Scientist: A tyrosine sits on a strand of our target, next to two valines, with an arginine and an acidic loop nearby. The protein is a carboxypeptidase regulatory-like domain-containing protein from Burkholderiales.

The target sequence: MAVGLSRQGGRAWQVWLLACCLALPGCIPYPIYKQLQPQTRVRVVDPAGAPLAGASVTLVANTYPYGREHHRETLATGAAGEVVFSARREWRAETLFIHGAQVFVWRLCIAKPGYATHLTLPEGAADFDADATIALQPGATVPCPPRDEPF

The starting minibinder, 91 residues long: GILFEHELEKDGKTLPVTIYKDMSEEELNELYEKMVEFVEENLSGEKRERAIKLVKQLVDYLKRKLKKPSPDLDKMAVIMFYIDHIQKYLQ

Structure prediction before any mutation:
């Protein structure tokens, strides 16, 4: 015997309501404290290992599922050839459905006049080197790619 | 199992890109060749050269990391980074 007690309207209505109830928990956003970038120390050196001041170091964060650039931050190395990017976190709302979860991929771009611009490979949280030493090679300096342009 | 699935597209032509969790080096070489062929058919000049570089970087990443223990979502995010950037050259 069907609950709702009509052959057509009651069962169809009840099935529709049940299907909606089963889907609703996946649509409800959950707050999560998301890491936008880790604390990241970058040392920039020449081929002999000497520190390079005045190098522009850009941390670029891209996000899954869309692959789009989320943000970037640029710092310049001082006399010790070093920059430190602060960790950044924020509260975000995410759902359990596809495209609701956000995962970050990070790259570094290092530019200094007189040296070939260096781009690191993109890495997610498990593999990103947040304490990196980058040796620049003499060569033609190209600017780091602008926001939302392919490398 | 399938780790990642996406289509590259140019002017109505498509290339399915399917990446399995257990792909062999030979299968990864075949993926490289298929993606390079698609890029060569649909791009020229500097865009072609840059897109092929991204295809090589993607396949090299997969050869190094596909079978390593790490979260699937991290691998999918790196793969999507490359796919999105290749697709931008195709548009």
């Amino acid at each position: 015997m069907a609950v709702g007690l009509s052959r057509q309207g009651g069962r169809a209505w009840q099935v529709w309501l049940l299907a909606c109830c089963l889907a609703l928990p996946g649509c409800i956003p959950y707050p999560i404290y998301k890491q936008l970038q880790p604390q990241t120390r970058v040392r920039v050196v020449d081929p002999a290992g000497a520190p390079l001041a005045g190098a522009s170091v850009t941390l670029v964060a891209n996000t899954y599922p869309y692959g789009r650039e989320h943000h970037r931050e640029t710092l310049a190395t001082g006399a010790a050839g070093e920059v430190v990017f602060s960790a950044r976190r924020e509260w975000r709302a995410e759902t359990l459905f596809i495209h609701g979860a956000q995962v970050f991929v990070w790259r570094l771009c290092i530019a200094k006049p007189g040296y070939a611009t260096h781009l690191t490979l993109p890495e997610g949280a498990a593999d990103f080197d947040a304490d990196a030493t980058i040796a620049l090679q003499p060569g033609a300096t190209v600017p780091c790619p602008p926001r939302d342009e392919p490398f | 199992g399938i780790l990642f699935e996406h289509e590259l597209e140019k002017d109505g032509k498509t290339l399915p890109v399917t990446i399995y969790k257990d792909m062999s080096e030979e299968e990864l070489n075949e993926l490289y060749e298929k993606m390079v062929e698609f890029v060569e058919e649909n791009l020229s000049g500097e865009k072609r050269e840059r897109a092929i570089k991204l295809v090589k970087q993607l396949v090299d990443y997969l050869k190094r990391k596909l079978k390593k223990p790490s979260p699937d979502l991290d691998k999918m995010a790196v793969i999507m980074f490359y796919i999105d950037h290749i697709q931008k050259y195709l548009q």

Colleague: All the structures and outcomes we discuss are computed, and none is measured. Mutations are always in the binder, and the residues they touch are the target's. Each candidate is compared with the template, the best design so far.

Scientist: Take V78A+Y82F, in the third helix. Val78 rests against Glu123, and Tyr82 against Pro122.

Colleague: This candidate ranks worse. Both new side chains lie on Pro122. The smaller alanine may fill its space poorly, but the lost tyrosine hydroxyl could matter too.

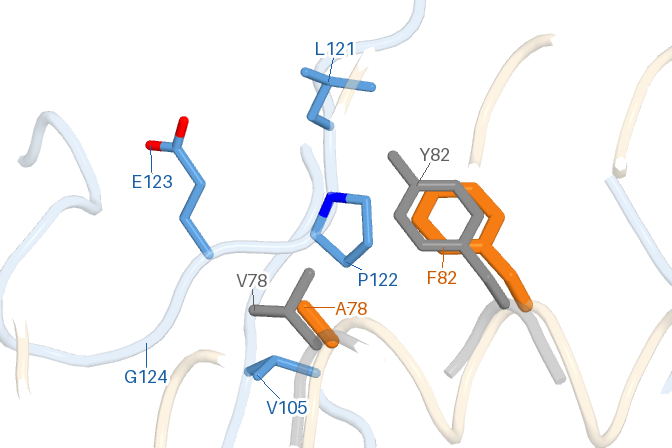
V78A+Y82F near the target's Pro122 and Glu123, with old side chains gray, new ones orange and target residues blue. Here and below, any dashes link polar atoms that lie close in one sampled model; only those that persist from model to model count as bonds in the text.

Scientist: What about L54F, in the second helix? Leu54 has no lasting contact with the target.

Colleague: It is predicted to be harmless, with no real gain. The ring reaches Pro150, while the binder's Ala77 loses Val103, so the changes may cancel. The template stays.

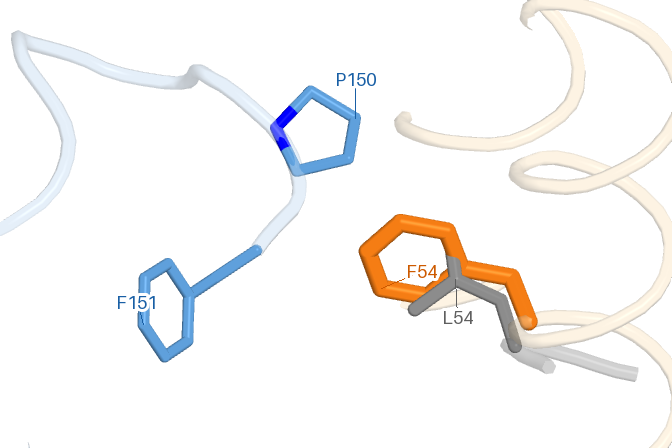
L54F beside the target's Pro150 and Phe151.

Scientist: In K65Q+M76E+A77I+F81H, Lys65 starts out in a salt bridge with Asp127. Met76 touches Tyr64, Ala77 touches Tyr64 and Val103, and Phe81 meets Asn62, Arg107 and Pro122.

Colleague: That is predicted to bind far worse, and no reliable complex emerges. Removing a charge pair while making a nonpolar face more polar and crowded could explain it, though no single mutation can be blamed.

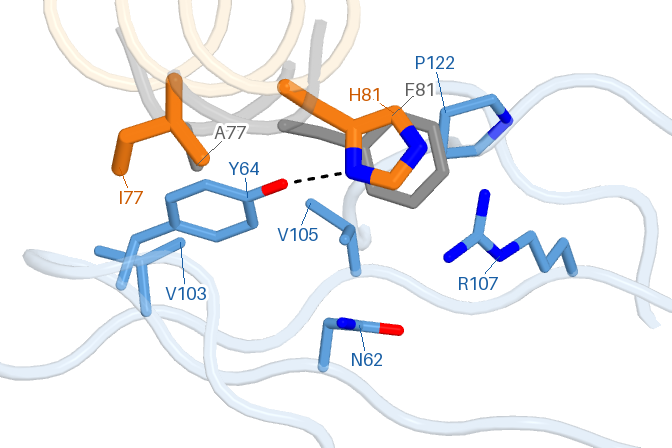
F81H and A77I with the target's Asn62, Tyr64, Val103 and Arg107.

Scientist: And F81V+K88L? Phe81 has those same partners, and Lys88 lies against Pro150.

Colleague: The pair ranks better and becomes the template. Val81 sits against Asn62, Val105 and Pro122, and Leu88 keeps Pro150. The binder's Leu73 also gains Tyr64, and its His85 gains Phe151. Valine may let the helix settle more snugly, and leucine suits a proline ring, but the credit is shared.

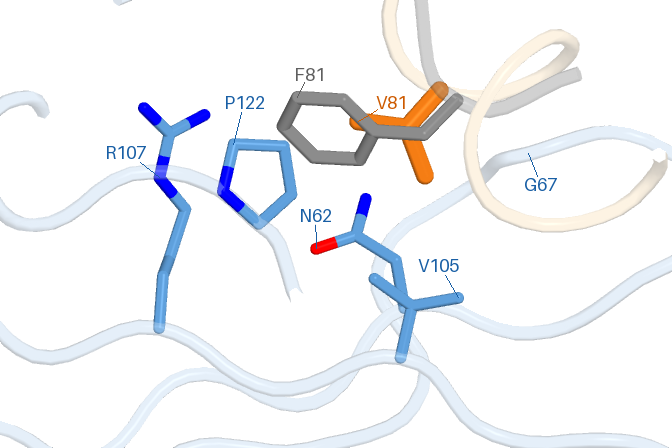
F81V among the target's Asn62, Val105, Arg107 and Pro122.

Scientist: Next is E7F+M80Q+H85W+L88K. Glu7, on the first strand, is off the interface. Met80 covers Tyr64, Tyr66 and Gly67, His85 touches Pro150 and Phe151, and Leu88 touches Pro150.

Colleague: Together they are predicted to be harmful. Phe7 finds no partner, and Gln80 keeps only Tyr64. Trp85 spans Arg107, Pro122 and Pro150, while Lys88 hydrogen-bonds to the Asp148 backbone. The new contacts may not repay the nonpolar packing given up at 80 and 88.

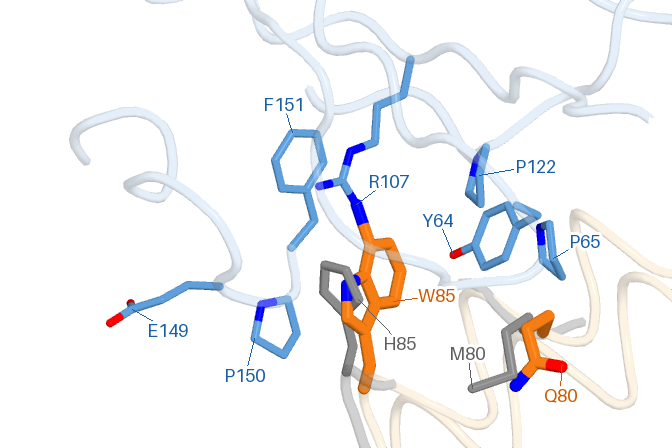
H85W and M80Q with the target's Tyr64, Arg107, Pro122 and Pro150.

Scientist: How does A77V do alone? Ala77 faces Tyr64 and Val103.

Colleague: It ranks far worse. Val77 touches Thr63, Val103 and Val105, but it loses Tyr64, as do the binder's Leu73 and Met76. A branched side chain so close to the backbone probably pushes the helix off the tyrosine.

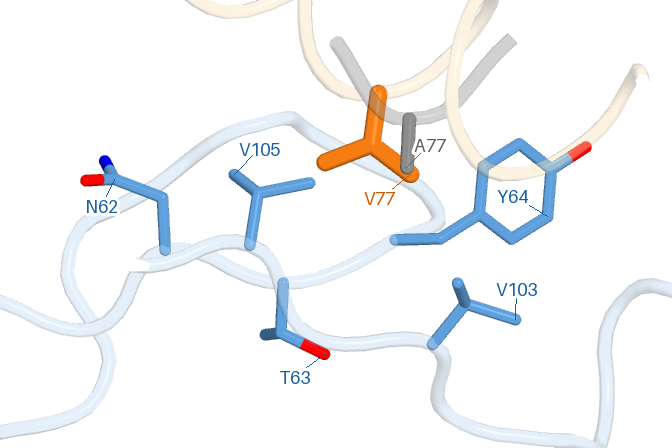
A77V near the target's Tyr64, Val103 and Val105.

Scientist: Consider L73Y+V81R. Leu73 lies on Tyr64 and Val103, and Val81 on Asn62, Val105 and Pro122.

Colleague: Predicted binding is far worse, and the binder's placement becomes uncertain. Arginine would bring a long, positive side chain into a largely nonpolar spot near the target's Arg107, though the tyrosine's bulk may contribute.

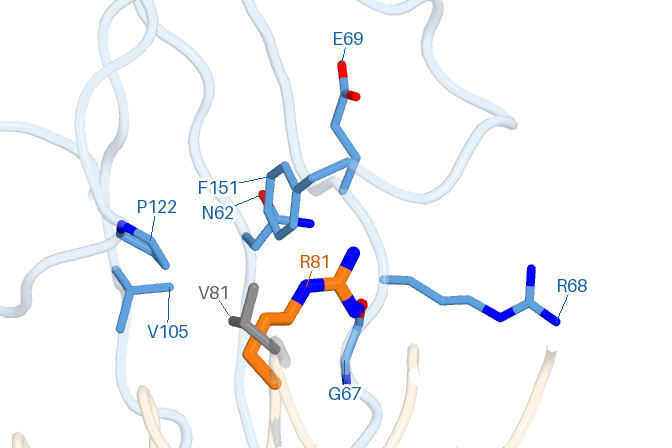
V81R with the target's Asn62, Arg68, Val105 and Pro122.

Scientist: What does K65Y do, given the salt bridge from Lys65 to Asp127?

Colleague: It is predicted to bind worse. Tyr65 merely leans on Asp127. The binder's Lys68 takes over the salt bridge, but its Val81 slips off Val105 and Pro122. A neutral ring seems a poor substitute for a positive charge facing this acidic loop.

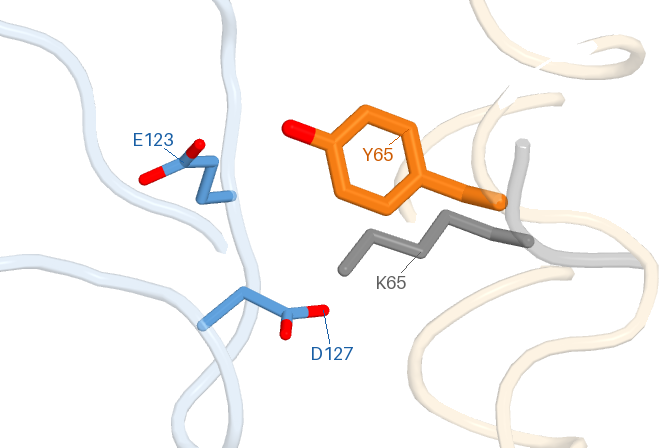
K65Y beside the target's Glu123 and Asp127.

Scientist: Then K65R+V78T+D84E+L88I. Lys65 pairs with Asp127, and Val78 touches Val105 and Glu123. Asp84 touches Gly67 and pairs with Arg68, while Leu88 meets Pro150.

Colleague: Conservative as these are, the candidate ranks far worse. Arg65 and Glu84 keep the salt bridges and Ile88 keeps Pro150, but Thr78 only grazes its neighbours. A hydroxyl replacing a methyl there is a plausible cause, although it is not isolated.

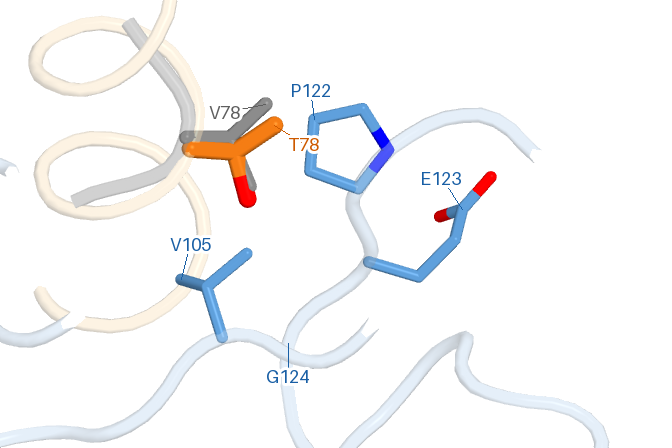
V78T among the target's Val105, Pro122, Glu123 and Gly124.

Scientist: What of Q57S+Y89L? Gln57 touches Leu121, and Tyr89 lies on Pro150 and hydrogen-bonds to the Phe151 backbone.

Colleague: This pair is predicted to be harmful. Ser57 no longer holds on to the target, and Leu89 keeps Pro150 without the hydrogen bond. The binder's Arg50 gains a bond to the Pro150 backbone, apparently too little to compensate.

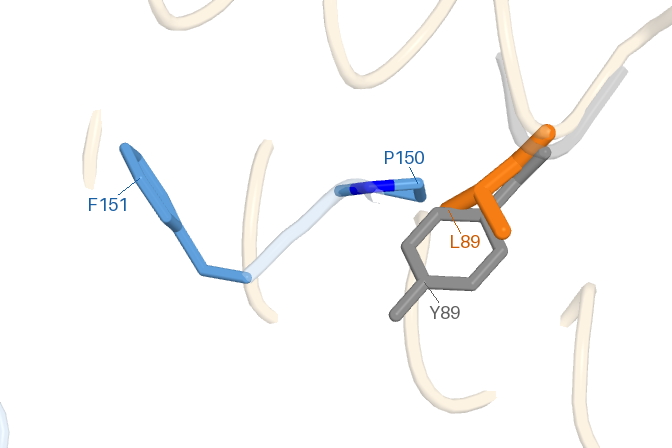
Y89L next to the target's Pro150 and Phe151.

Scientist: And Y61Q, in the second helix? Tyr61 makes no consistent contact with the target.

Colleague: It is predicted to bind better, so this is the new template. Gln61 rests on Leu121 and hydrogen-bonds to the Pro122 backbone. The binder's Lys65 gains a salt bridge with Glu123, and its Lys68 one with Asp127. A slim, flexible amide probably fits this loop's backbone where the ring could not.

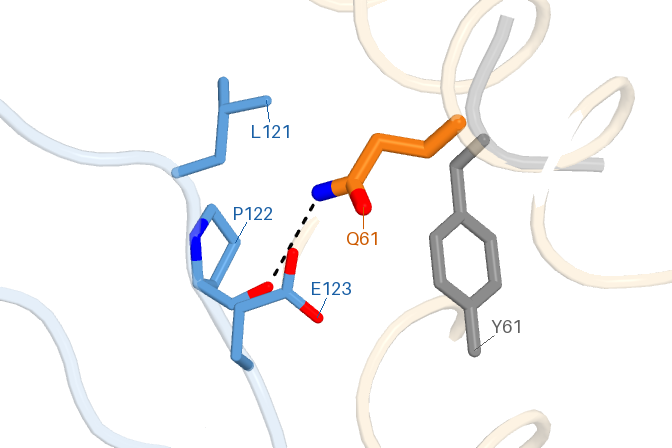
Y61Q with the target's Leu121, Pro122 and Glu123.

Scientist: How about K65R+A77Y? Lys65 now bridges Glu123 and Asp127, and Ala77 still faces Tyr64 and Val103.

Colleague: That ranks far worse, with no dependable binding arrangement. Arginine preserves the charge, so crowding at 77 is the natural suspect. However, Arg65 also appears in an earlier candidate that ranks far worse, so it is not cleared.

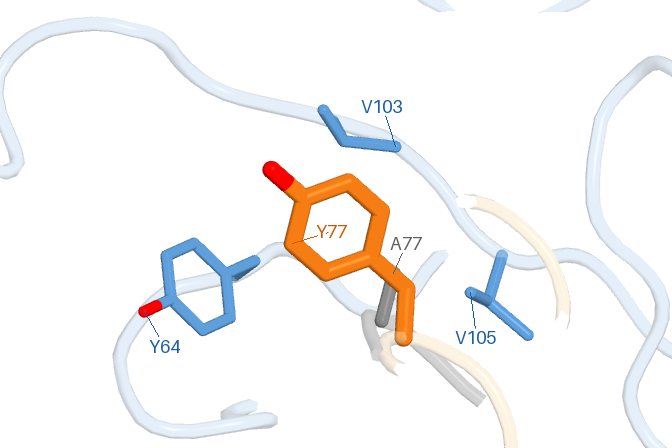
A77Y near the target's Tyr64, Val103 and Val105.

Scientist: Take L54F+Q57R+Q61M+V78N. In this template Leu54 touches Phe151, and Gln57 touches Leu121. Gln61 has Leu121 and its backbone bond, and Val78 lies on Val105, Pro122 and Glu123.

Colleague: The set is predicted to bind far worse, and the complex is too uncertain to read contacts from. Methionine cannot make glutamine's hydrogen bond, and asparagine puts a polar group against nonpolar partners. Either could contribute.

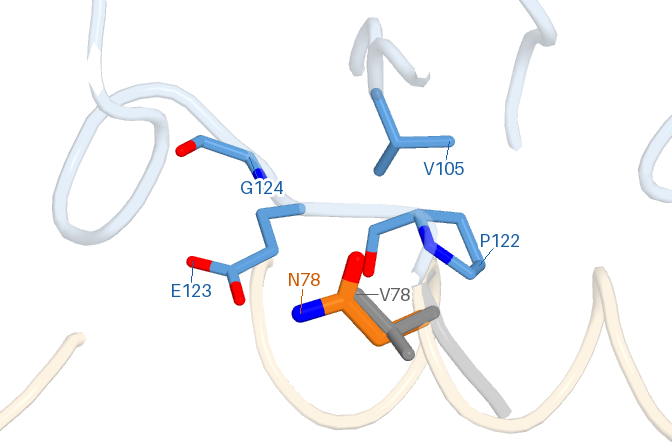
V78N with the target's Val105, Pro122, Glu123 and Gly124.

Scientist: What happens with S70T+L73K+D74E+H85D? Ser70, in the loop before the third helix, brushes Ala126. Leu73 lies on Tyr64 and Val103, Asp74 bonds to the Ala126 backbone, and His85 touches Pro150 and Phe151.

Colleague: It ranks better, and all these mutations pass into the template. Thr70 hydrogen-bonds to Asp127. Lys73 keeps leucine's partners and adds a bond to the Ala101 backbone. Glu74 bonds to the backbones of Ala125 and Ala126, despite the like charge of Asp127 nearby. Asp85 forms salt bridges with Arg68 and Arg107 and bonds to the Phe151 backbone, while the binder's Asp84 loses its bridge to Arg68. An acid between arginines makes chemical sense, but the gain belongs to the group.

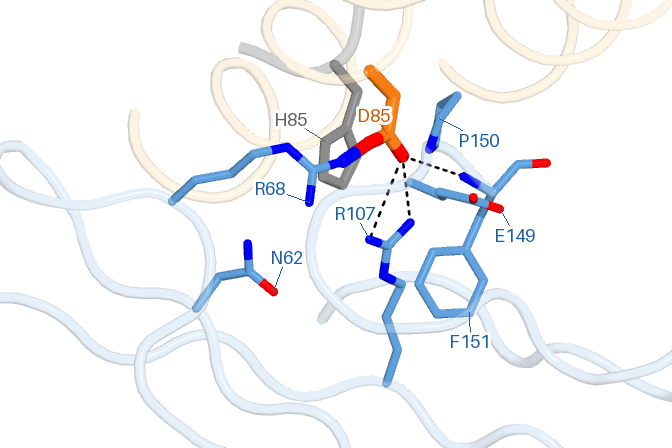
H85D with the target's Arg68, Arg107, Pro150 and Phe151.

Scientist: Now D85W+L88K. Asp85 holds both arginines, and Leu88 lies on Arg68 and Pro150.

Colleague: The combination is predicted to be harmful. Trp85 covers Arg107, Pro122 and Pro150 without salt bridges, and Lys88 loses regular contact with the target. These arginines probably prefer an opposite charge to a ring and a nearby lysine.

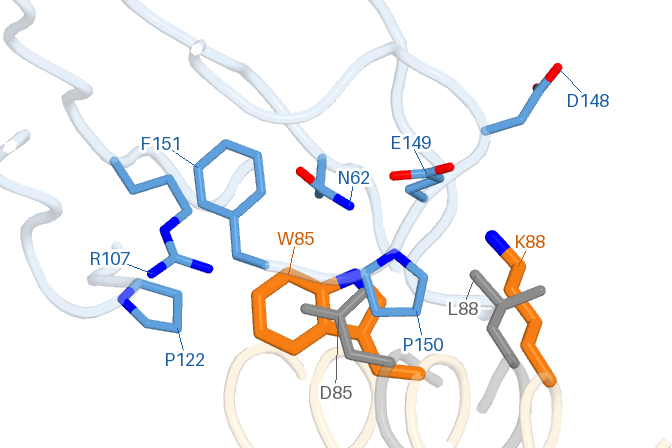
D85W+L88K near the target's Arg107, Pro122 and Pro150.

Scientist: What about A77F, with Ala77 against Tyr64 and Val103?

Colleague: It ranks worse. Phe77 keeps both partners, but the binder's Lys73 and Met76 lose Tyr64, and Lys73 loses its bond to Ala101. The ring seems to displace its neighbours. Valine costs more, albeit on an earlier template, so shape may matter as well as size.

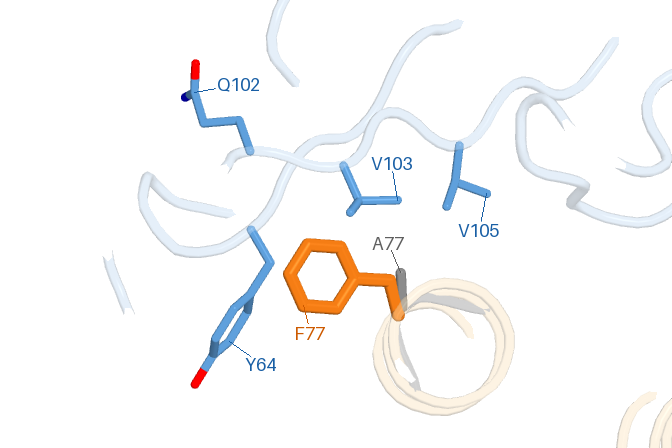
A77F beside the target's Tyr64, Val103 and Val105.

Scientist: Consider Q61D+E74D+V78E+Y89G. Gln61 bonds to the Pro122 backbone and to Glu123, and Glu74 to the Ala125 and Ala126 backbones. Val78 lies on Val105, Pro122 and Glu123, and Tyr89 on Pro150.

Colleague: This one is predicted to bind worse. Asp61 keeps only Leu121, while Asp74 and Gly89 hardly reach the target. Glu78 bonds to the Gly124 backbone but sits near Asp127, and the binder's Lys65 loses its salt bridges. Extra negative charge against an acidic loop is a likely part of the cost.

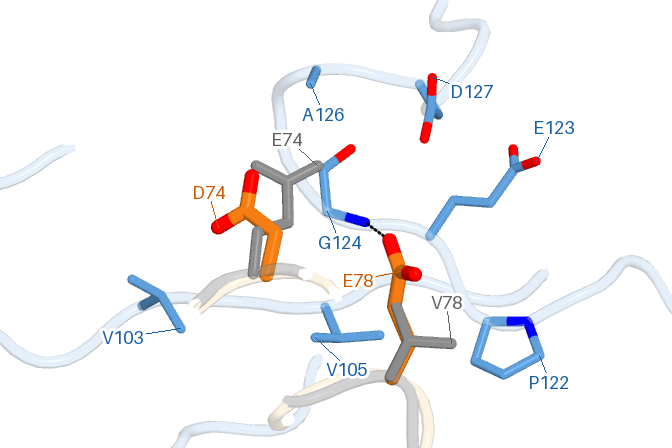
V78E and E74D with the target's Val105, Glu123, Ala126 and Asp127.

Scientist: And Q61Y+E74D+D85W+Y89L? Gln61 and Glu74 make those same bonds, Asp85 pairs with the arginines, and Tyr89 rests on Pro150.

Colleague: It ranks far worse. Tyr61 only skims Glu123, and Trp85 lies on Arg107 and Pro150 with no charge pairing. Asp74 keeps the backbone bonds, and Leu89 keeps Pro150. The binder's Lys65 loses Glu123, and its Lys68 loses Asp127. Weakening polar anchors in separate places probably adds up.

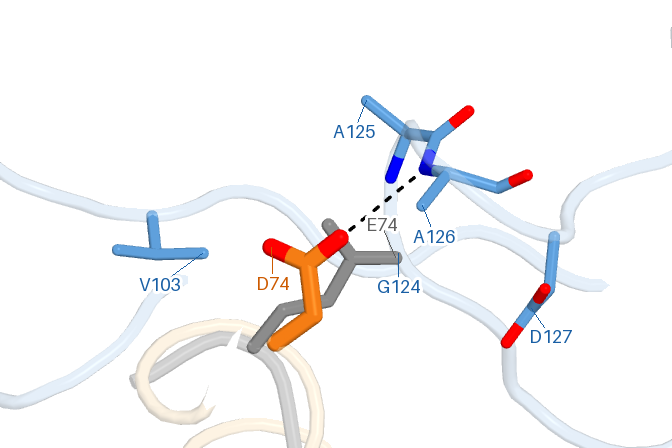
E74D near the target's Gly124, Ala125, Ala126 and Asp127.

Scientist: Which design comes out best overall?

Colleague: The template carrying Y61Q+S70T+L73K+D74E+F81V+H85D+K88L. It ranks far better than the start, and its interface is predicted with confidence.

Its sequence: GILFEHELEKDGKTLPVTIYKDMSEEELNELYEKMVEFVEENLSGEKRERAIKLVKQLVDQLKRKLKKPTPDKEKMAVIMVYIDDIQLYLQ

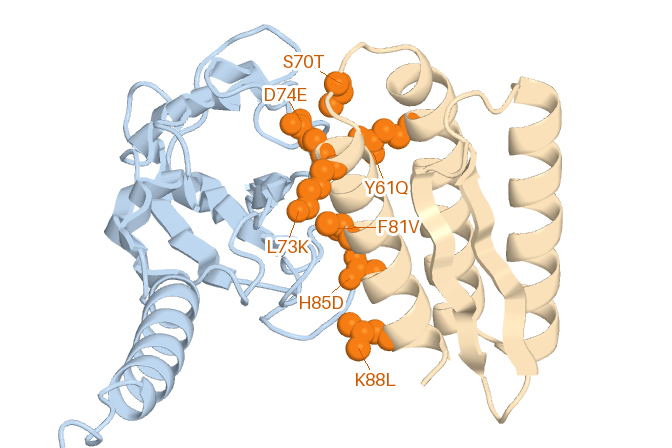
The whole final complex, with the target pale blue, the binder pale orange and side chains that differ from the start as orange spheres.

Scientist: So what does this target want from a binder?

Colleague: The predictions favor a helix lying close against the target's Tyr64, Val103, Val105 and Pro122. On the binder, that means alanine at 77, compact valines at 78 and 81, and methionines at 76 and 80 over the tyrosine. Leu88 and Tyr89 cover the target's Pro150.

Around that core, they favor matched polar groups. The binder's Gln61, Lys65, Lys68 and Thr70 engage the acidic loop carrying the target's Glu123 and Asp127. Its Lys73 and Glu74 reach backbone atoms, and its Asp85 meets the target's Arg68 and Arg107. The clearest evidence is at 61, 65 and 77, where single mutations change the ranking. The other preferences rest on combinations and modelled contacts.

They disfavor anything larger than alanine at 77 and tyrosine at 61 or 65. With less certainty, they also argue against polar side chains at 78 or 81, tryptophan at 85 and lysine at 88.